# Substitutions in a nanobody modeled against the regulator CdhR

A surface that mixes hydrophobic side chains with many charged ones poses a chemical problem: a binder must cover the former without stranding the latter or crowding like charges. The largely helical site considered here, on the HTH-type transcriptional regulator CdhR from Amycolatopsis, was such a surface. All structures were modeled, and the effects on binding are estimates that have not been tested by experiment.

Target sequence, possibly a single domain: MTTFLVSHRHNYWDVLQESVDLVPSRAIREATRLIESRPDHQHSVASLAHAVGVSVRVLERGFRRYLDITPHNYLRDVRLRRARQDLEVSVPDAVTVAEVARRHGFFHFGRFAATYRDRFDEAPSDTLRRAGELFG

Starting nanobody (VHH): QVQLVESGGGLVQAGGSLRLSCAASGSISLLNVMGWYRQAPGKQRELVAAIIGRRRTYYADSVKGRFTISRDNAKNTVYLQMNSLKPGDTAVYYCNLLDIAGEPGDNYWGQGTQVTVSS

Numbering runs sequentially along each chain and follows no antibody scheme. Substitutions always refer to the binder. Each candidate was made from, and compared with, the best design so far (the incumbent), and was discarded unless it improved on it. The starting design had no reliably modeled binding mode.

## R56Y/L98F

R56Y in CDR2 and L98F in CDR3 together gave a predicted loss. Neither the starting design nor this more aromatic candidate could be placed with confidence, so contacts offered no explanation.

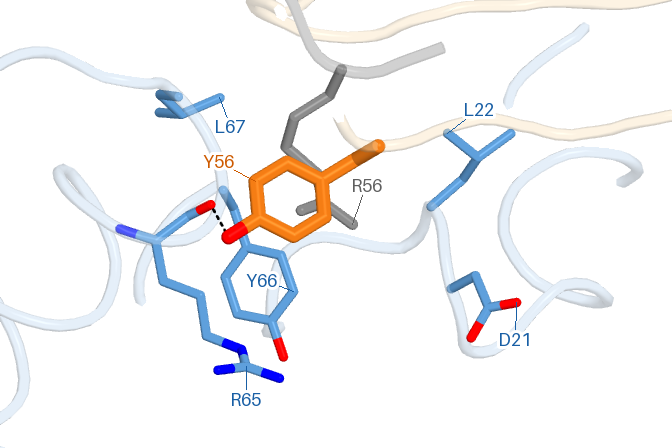
R56Y near target D21, L22, R65 and Y66, with the old side chain gray, the new one orange and target residues blue. In every panel, a dashed line is a polar contact in that particular model; the discussion ignores those that don't recur across predictions.

## L98Y/P104W

Computed binding went down with L98Y/P104W, both in CDR3. The binding mode remained uncertain, and neither substitution could be singled out.

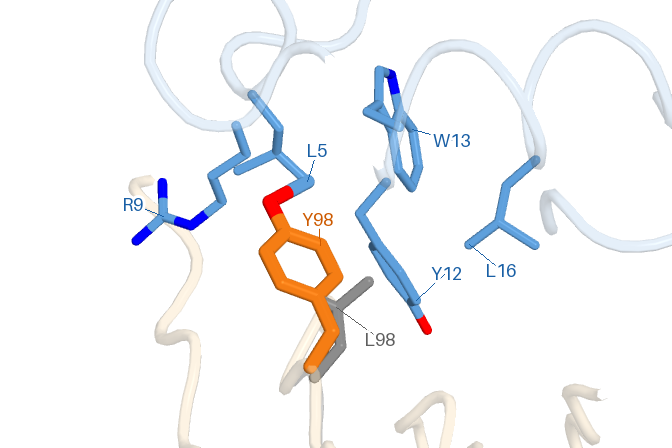
L98Y beside target Y12, W13 and L16.

## V33I/A101N

V33I in CDR1 with A101N in CDR3 was predicted to improve binding, and this candidate became the incumbent. A defined complex emerged in which binder I33 rested against target L16. Binder N101 hydrogen-bonded to target T32 and the R29 backbone, and engaged target R33 through packing and its own main chain. A longer aliphatic group and an amide both plausibly suited their surroundings, but their contributions were not separated.

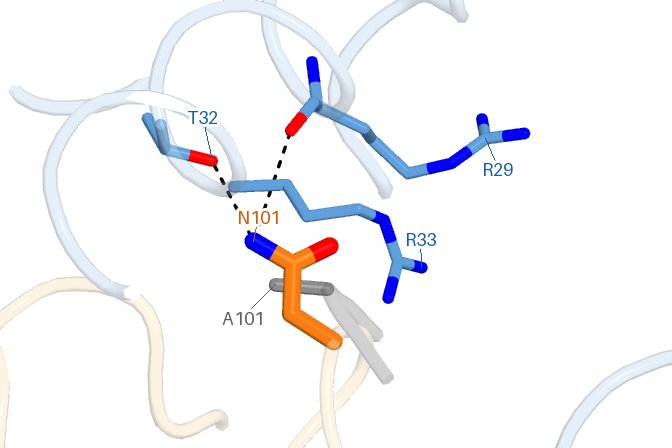
A101N with target R29, T32 and R33.

## I28T

The CDR1 substitution I28T was predicted to be deleterious. Isoleucine had only grazed target R81 and R119, whereas threonine made a main-chain hydrogen bond to R81. Elsewhere, binder L30 reached target D77 and binder R56 left target L22. These changes did not clearly explain the loss.

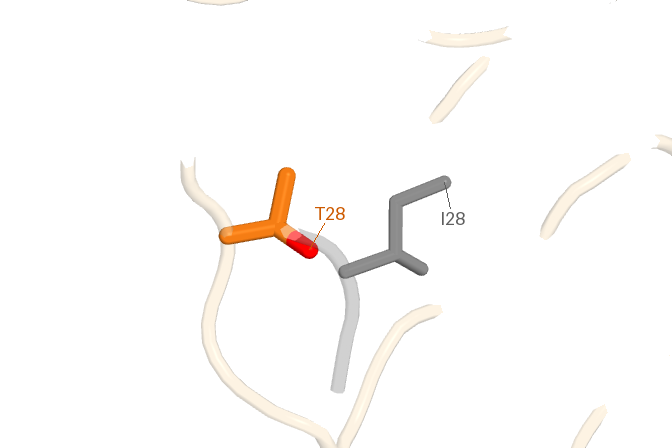
I28T, with the old binder superposed on the new pose and no target residue close enough to draw.

## R54E

Predicted binding was reduced by R54E in CDR2. Arginine had lain at the edge of target L67, D68 and I69; with glutamate, the complex was no longer well defined. A carboxylate near D68 may have been repelled.

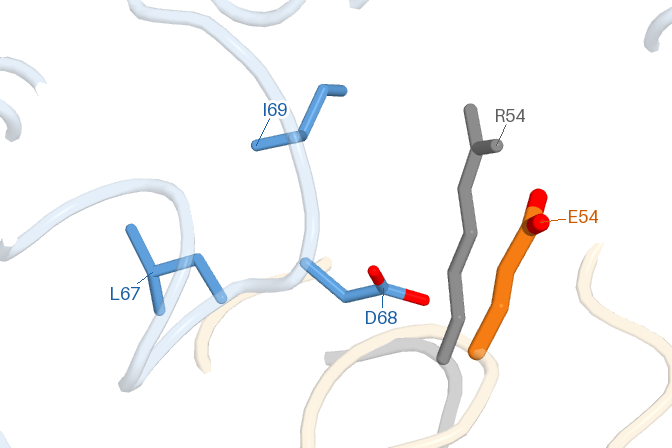
R54E near target L67, D68 and I69.

## S29N/L30W

S29N/L30W, in CDR1, brought a large predicted loss. Binder S29 had been marginal to target E36, Y74 and R81, while binder L30 had nestled against target I69 and Y74. The candidate had no dependable pose. Tryptophan may have been too bulky there, although S29N could also have contributed.

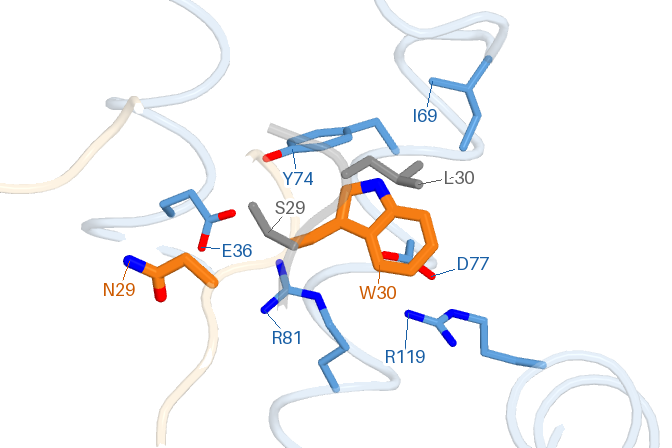
S29N/L30W, superposed on the earlier design's pose, near target E36, I69, Y74 and R81.

## R56Q/T57L

The CDR2 pair R56Q/T57L was predicted to impair binding. Binder R56 had formed a salt bridge and a hydrogen bond with target D21 and lain along L22, R65 and Y66, despite sharing the charge of R65. Binder T57 had merely brushed target L22. The candidate could not be placed reliably, perhaps because neutral glutamine cannot replace the salt bridge.

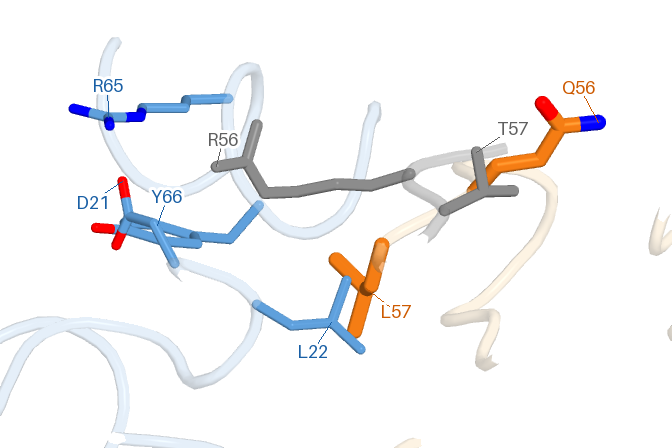
R56Q/T57L, superposed on the earlier design's pose, near target D21, L22, R65 and Y66.

## L31S

L31S in CDR1 yielded a predicted gain and was carried forward. Leucine had contacted target T32 and L67. Serine kept T32 and added packing and a hydrogen bond with target Y74, while the backbones of binder R54 and target L67 became hydrogen-bonded. A small hydroxyl side chain apparently suited this partly polar spot and may have let the neighboring loop settle closer.

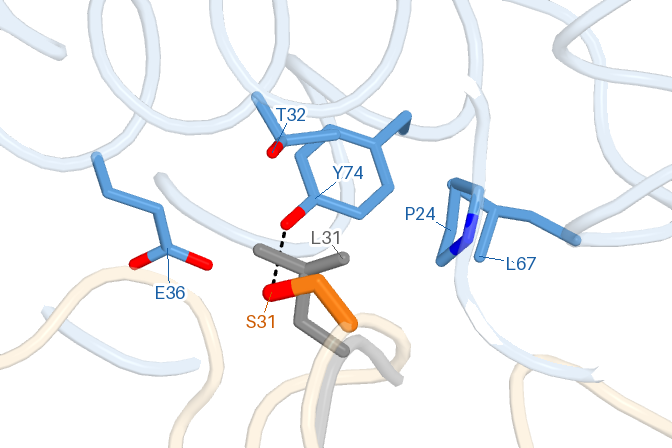
L31S among target T32, E36, L67 and Y74.

## S31H/R56F

Computed binding went down sharply with S31H in CDR1 and R56F in CDR2. Binder S31 had hydrogen-bonded to target Y74, and binder R56 had paired with target D21; no credible pose survived their replacement. Crowding by histidine, removal of the salt bridge, or both could have been responsible.

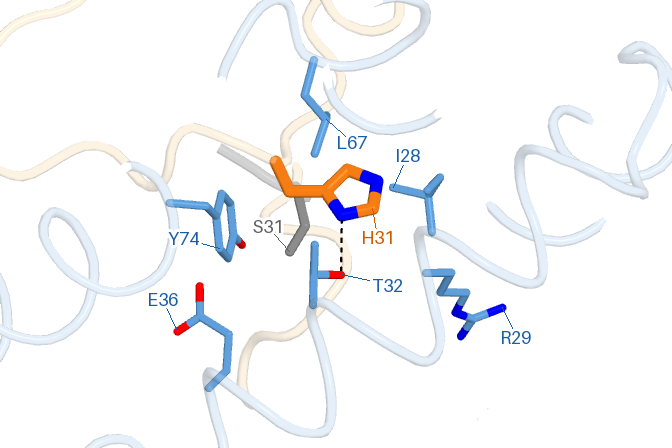
S31H near target T32, E36, L67 and Y74.

## R54F/Y58S

Predicted binding was improved by R54F/Y58S in CDR2, making this the new incumbent. Binder R54 had contacted target D68 and I69 and bonded to the L67 backbone; phenylalanine lay against D68 alone. At binder position 58, serine kept tyrosine's contact with target L22 but not V20.

The pose also shifted. Binder I33 moved from target L16 to S19 and L22, binder Y37 moved from target Y12 to H10, and binder L98 left target W13. The gain may have reflected this reseating and could not be assigned to either substitution.

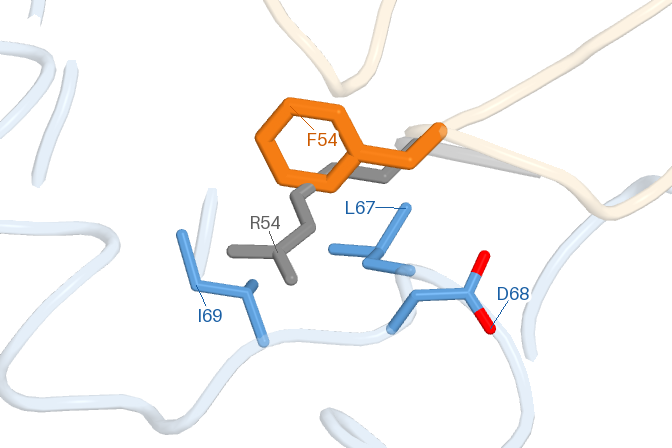
R54F beside target L67, D68 and I69.

## N107M

N107M in CDR3 was predicted to be neutral and was not retained. Asparagine had hydrogen-bonded to the target H10 backbone and touched Y12. Methionine gave up that bond but spread across target N11, Y12 and V15. Binder L30, R56 and W109 lost contact with target Y74, L22 and H10, respectively, so the added packing may simply have offset the losses.

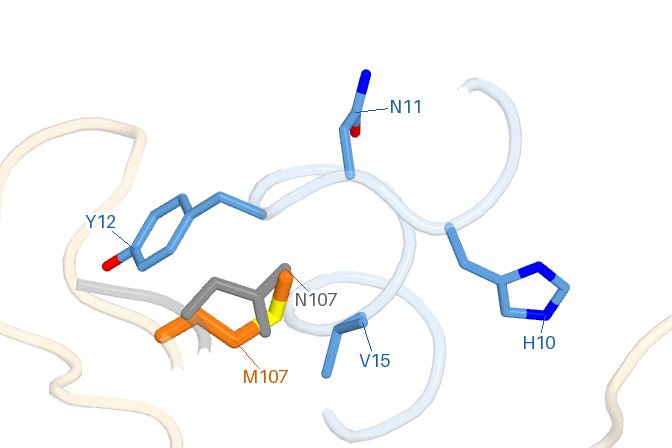
N107M with target H10, N11, Y12 and V15.

## G53S/I100R

G53S in CDR2 with I100R in CDR3 was predicted to be strongly deleterious. Serine pressed against target L67 and D68, which glycine had only skirted. Binder I100 had contacted target P24 and R29 and made a main-chain hydrogen bond to Y12; arginine kept only P24 and bonded to the target L22 backbone instead. The pose shifted, and binder S31 lost its hold on target T32 and its bond to Y74. Repulsion from target R29 or crowding at binder position 53 could have displaced the loops.

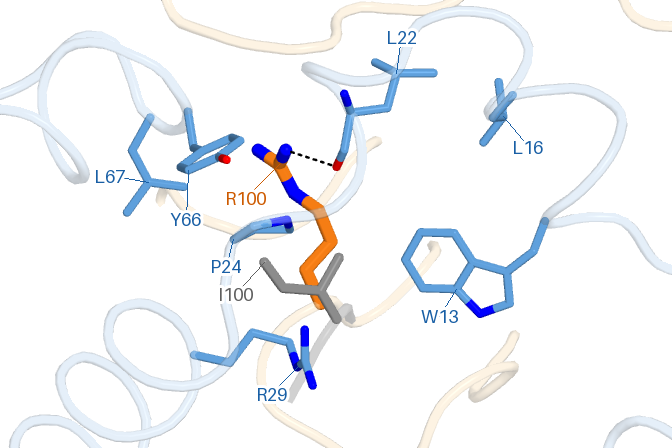
I100R among target L22, P24, R29 and Y66.

## S29Y/I51L

Computed binding went up with S29Y in CDR1 and I51L in CDR2, and both were kept. Binder S29 had hydrogen-bonded to target E36 and Y74. Tyrosine instead laid its ring against target E36 and V78 and hydrogen-bonded to R82. Binder G26 and I28 gained main-chain bonds to target Q85 and R81, and binder S31 gained a bond to target E36, although some CDR1 packing was lost. Binder position 51 stayed peripheral to target L22. The contacts thus pointed to tyrosine's reach and hydroxyl, but S29Y was not tested alone.

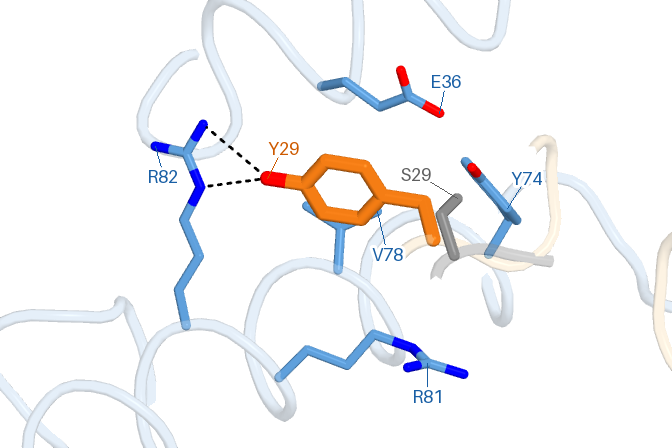
S29Y with target E36, Y74, V78 and R82.

## Y29S/N101K

A large predicted loss followed Y29S in CDR1 and N101K in CDR3. Serine bonded to target E36 but did not reach V78 or R82, and the hydrogen bonds recently gained by binder G26, I28 and S31 disappeared. Binder N101 had bonded to target T32, E36 and the R29 backbone; lysine merely touched E36. Both loops lost anchoring, and a positive charge may have been unwelcome near target R29 and R33.

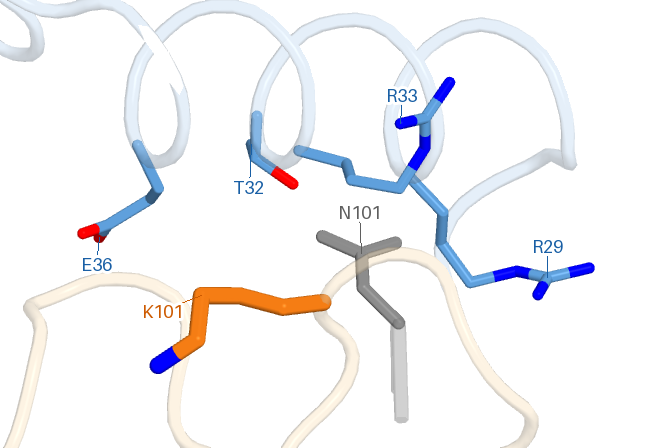
N101K near target R29, T32, R33 and E36.

## G105M

G105M in CDR3 was predicted to impair binding. Neither residue made a persistent target contact, yet the pose shifted: binder I33 left target S19, and binder Y37 moved from target H10 to Y12. The effect was presumably indirect, perhaps because the loop needed glycine's backbone flexibility.

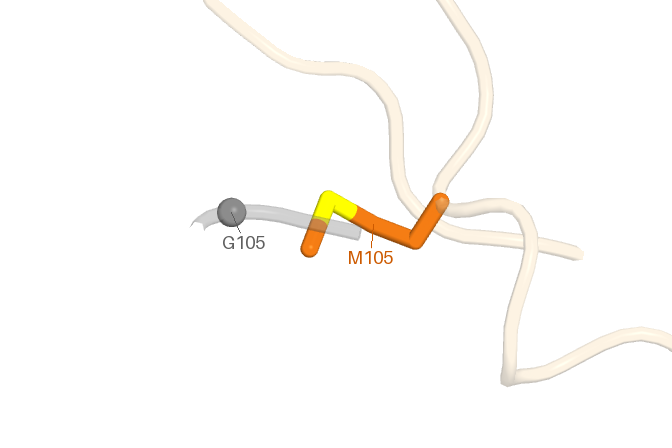
G105M, with the old binder superposed on the new pose and no target residue close enough to draw.

## L51M/N101S

Predicted binding was reduced with L51M in CDR2 and N101S in CDR3. Binder position 51 remained marginal to target L22. Serine preserved asparagine's contacts with target R33 and E36 but not its bonds to T32 and the R29 backbone. Among other rearrangements, binder Y37 lost target H10 and E18. Serine was probably too short to replace the amide, though L51M may have contributed.

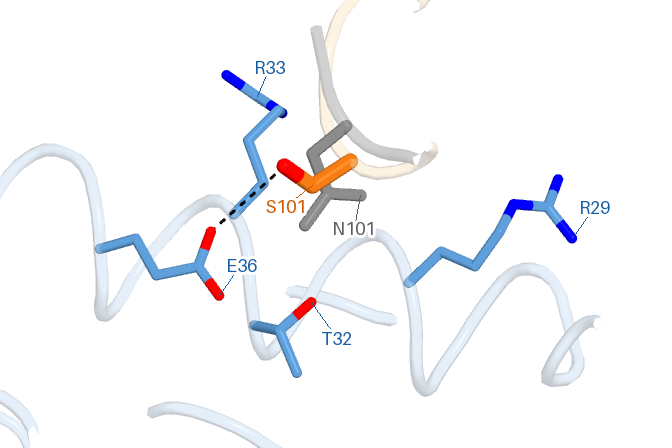
N101S with target R29, T32, R33 and E36.

## A50V/L98A

A50V in CDR2 with L98A in CDR3 produced a large predicted loss. Binder A50 had sat just off target S19 and L22, while binder L98 had covered target Y12, V15 and L16. The candidate's placement was unresolved. Alanine probably left this hydrophobic patch unfilled, and valine may have added crowding.

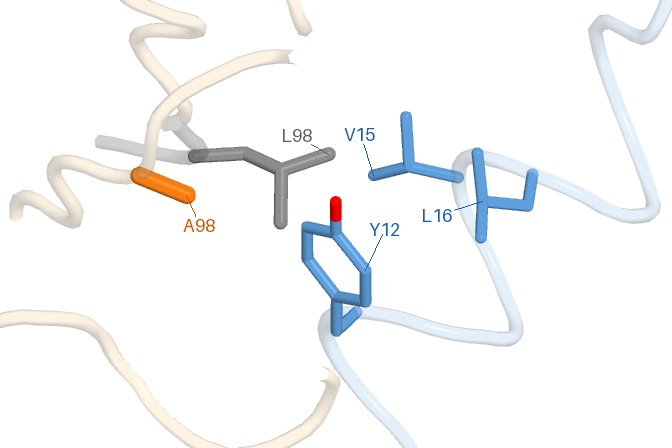
L98A beside target Y12, V15 and L16.

## I33F

I33F in CDR1 was predicted to impair binding severely. Isoleucine had fitted against target S19, L22 and V23, whereas phenylalanine left no trustworthy pose. Since both are hydrophobic, the ring's size and shape were the likely problem.

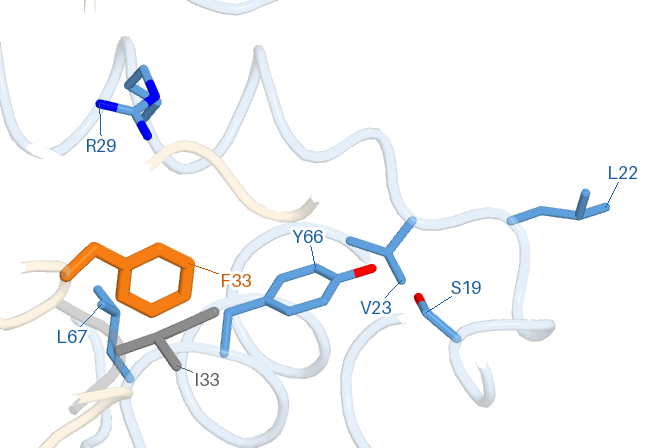
I33F among target S19, L22, V23 and Y66.

## The resulting design

The best design carried S29Y/L31S/V33I/I51L/R54F/Y58S/A101N. Its predicted binding was greatly improved over the start, and its interface was modeled with confidence.

Final sequence: QVQLVESGGGLVQAGGSLRLSCAASGSIYLSNIMGWYRQAPGKQRELVAALIGFRRTSYADSVKGRFTISRDNAKNTVYLQMNSLKPGDTAVYYCNLLDINGEPGDNYWGQGTQVTVSS

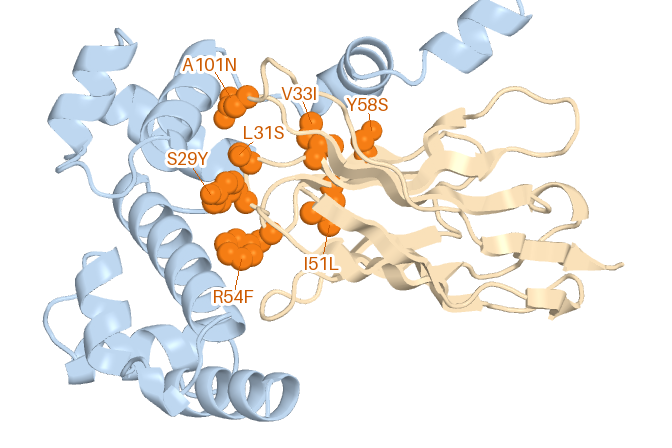
The whole final complex, with the target pale blue, the binder pale orange and side chains that differ from the start as orange spheres.

## What the predictions favored

The predictions favored moderately sized aliphatic side chains over the target's hydrophobic patches: binder I33 at target L22 and V23, binder L98 at target Y12, V15 and L16, and binder I52 and I100 at target P24. Framework residues extended this surface, with binder Y37 and W109 covering target H10 and V15.

Around target T32 and E36, the favored design used neutral hydrogen-bonding groups: a small hydroxyl at binder position 31, an amide at 101 and a tyrosine at 29 that reached target R82. In CDR2, binder R55 formed a salt bridge with target D68, binder F54 lay against target D68 and I69, and binder R56 and S58 bonded to target D21.

Single substitutions argued against phenylalanine at binder position 33, glutamate at 54, threonine at 28 and methionine in place of G105. Less directly, paired substitutions suggested avoiding bulky rings at binder positions 30 and 31, replacement of R56 or L98, and positive charges at 100 or 101, near the target's arginines.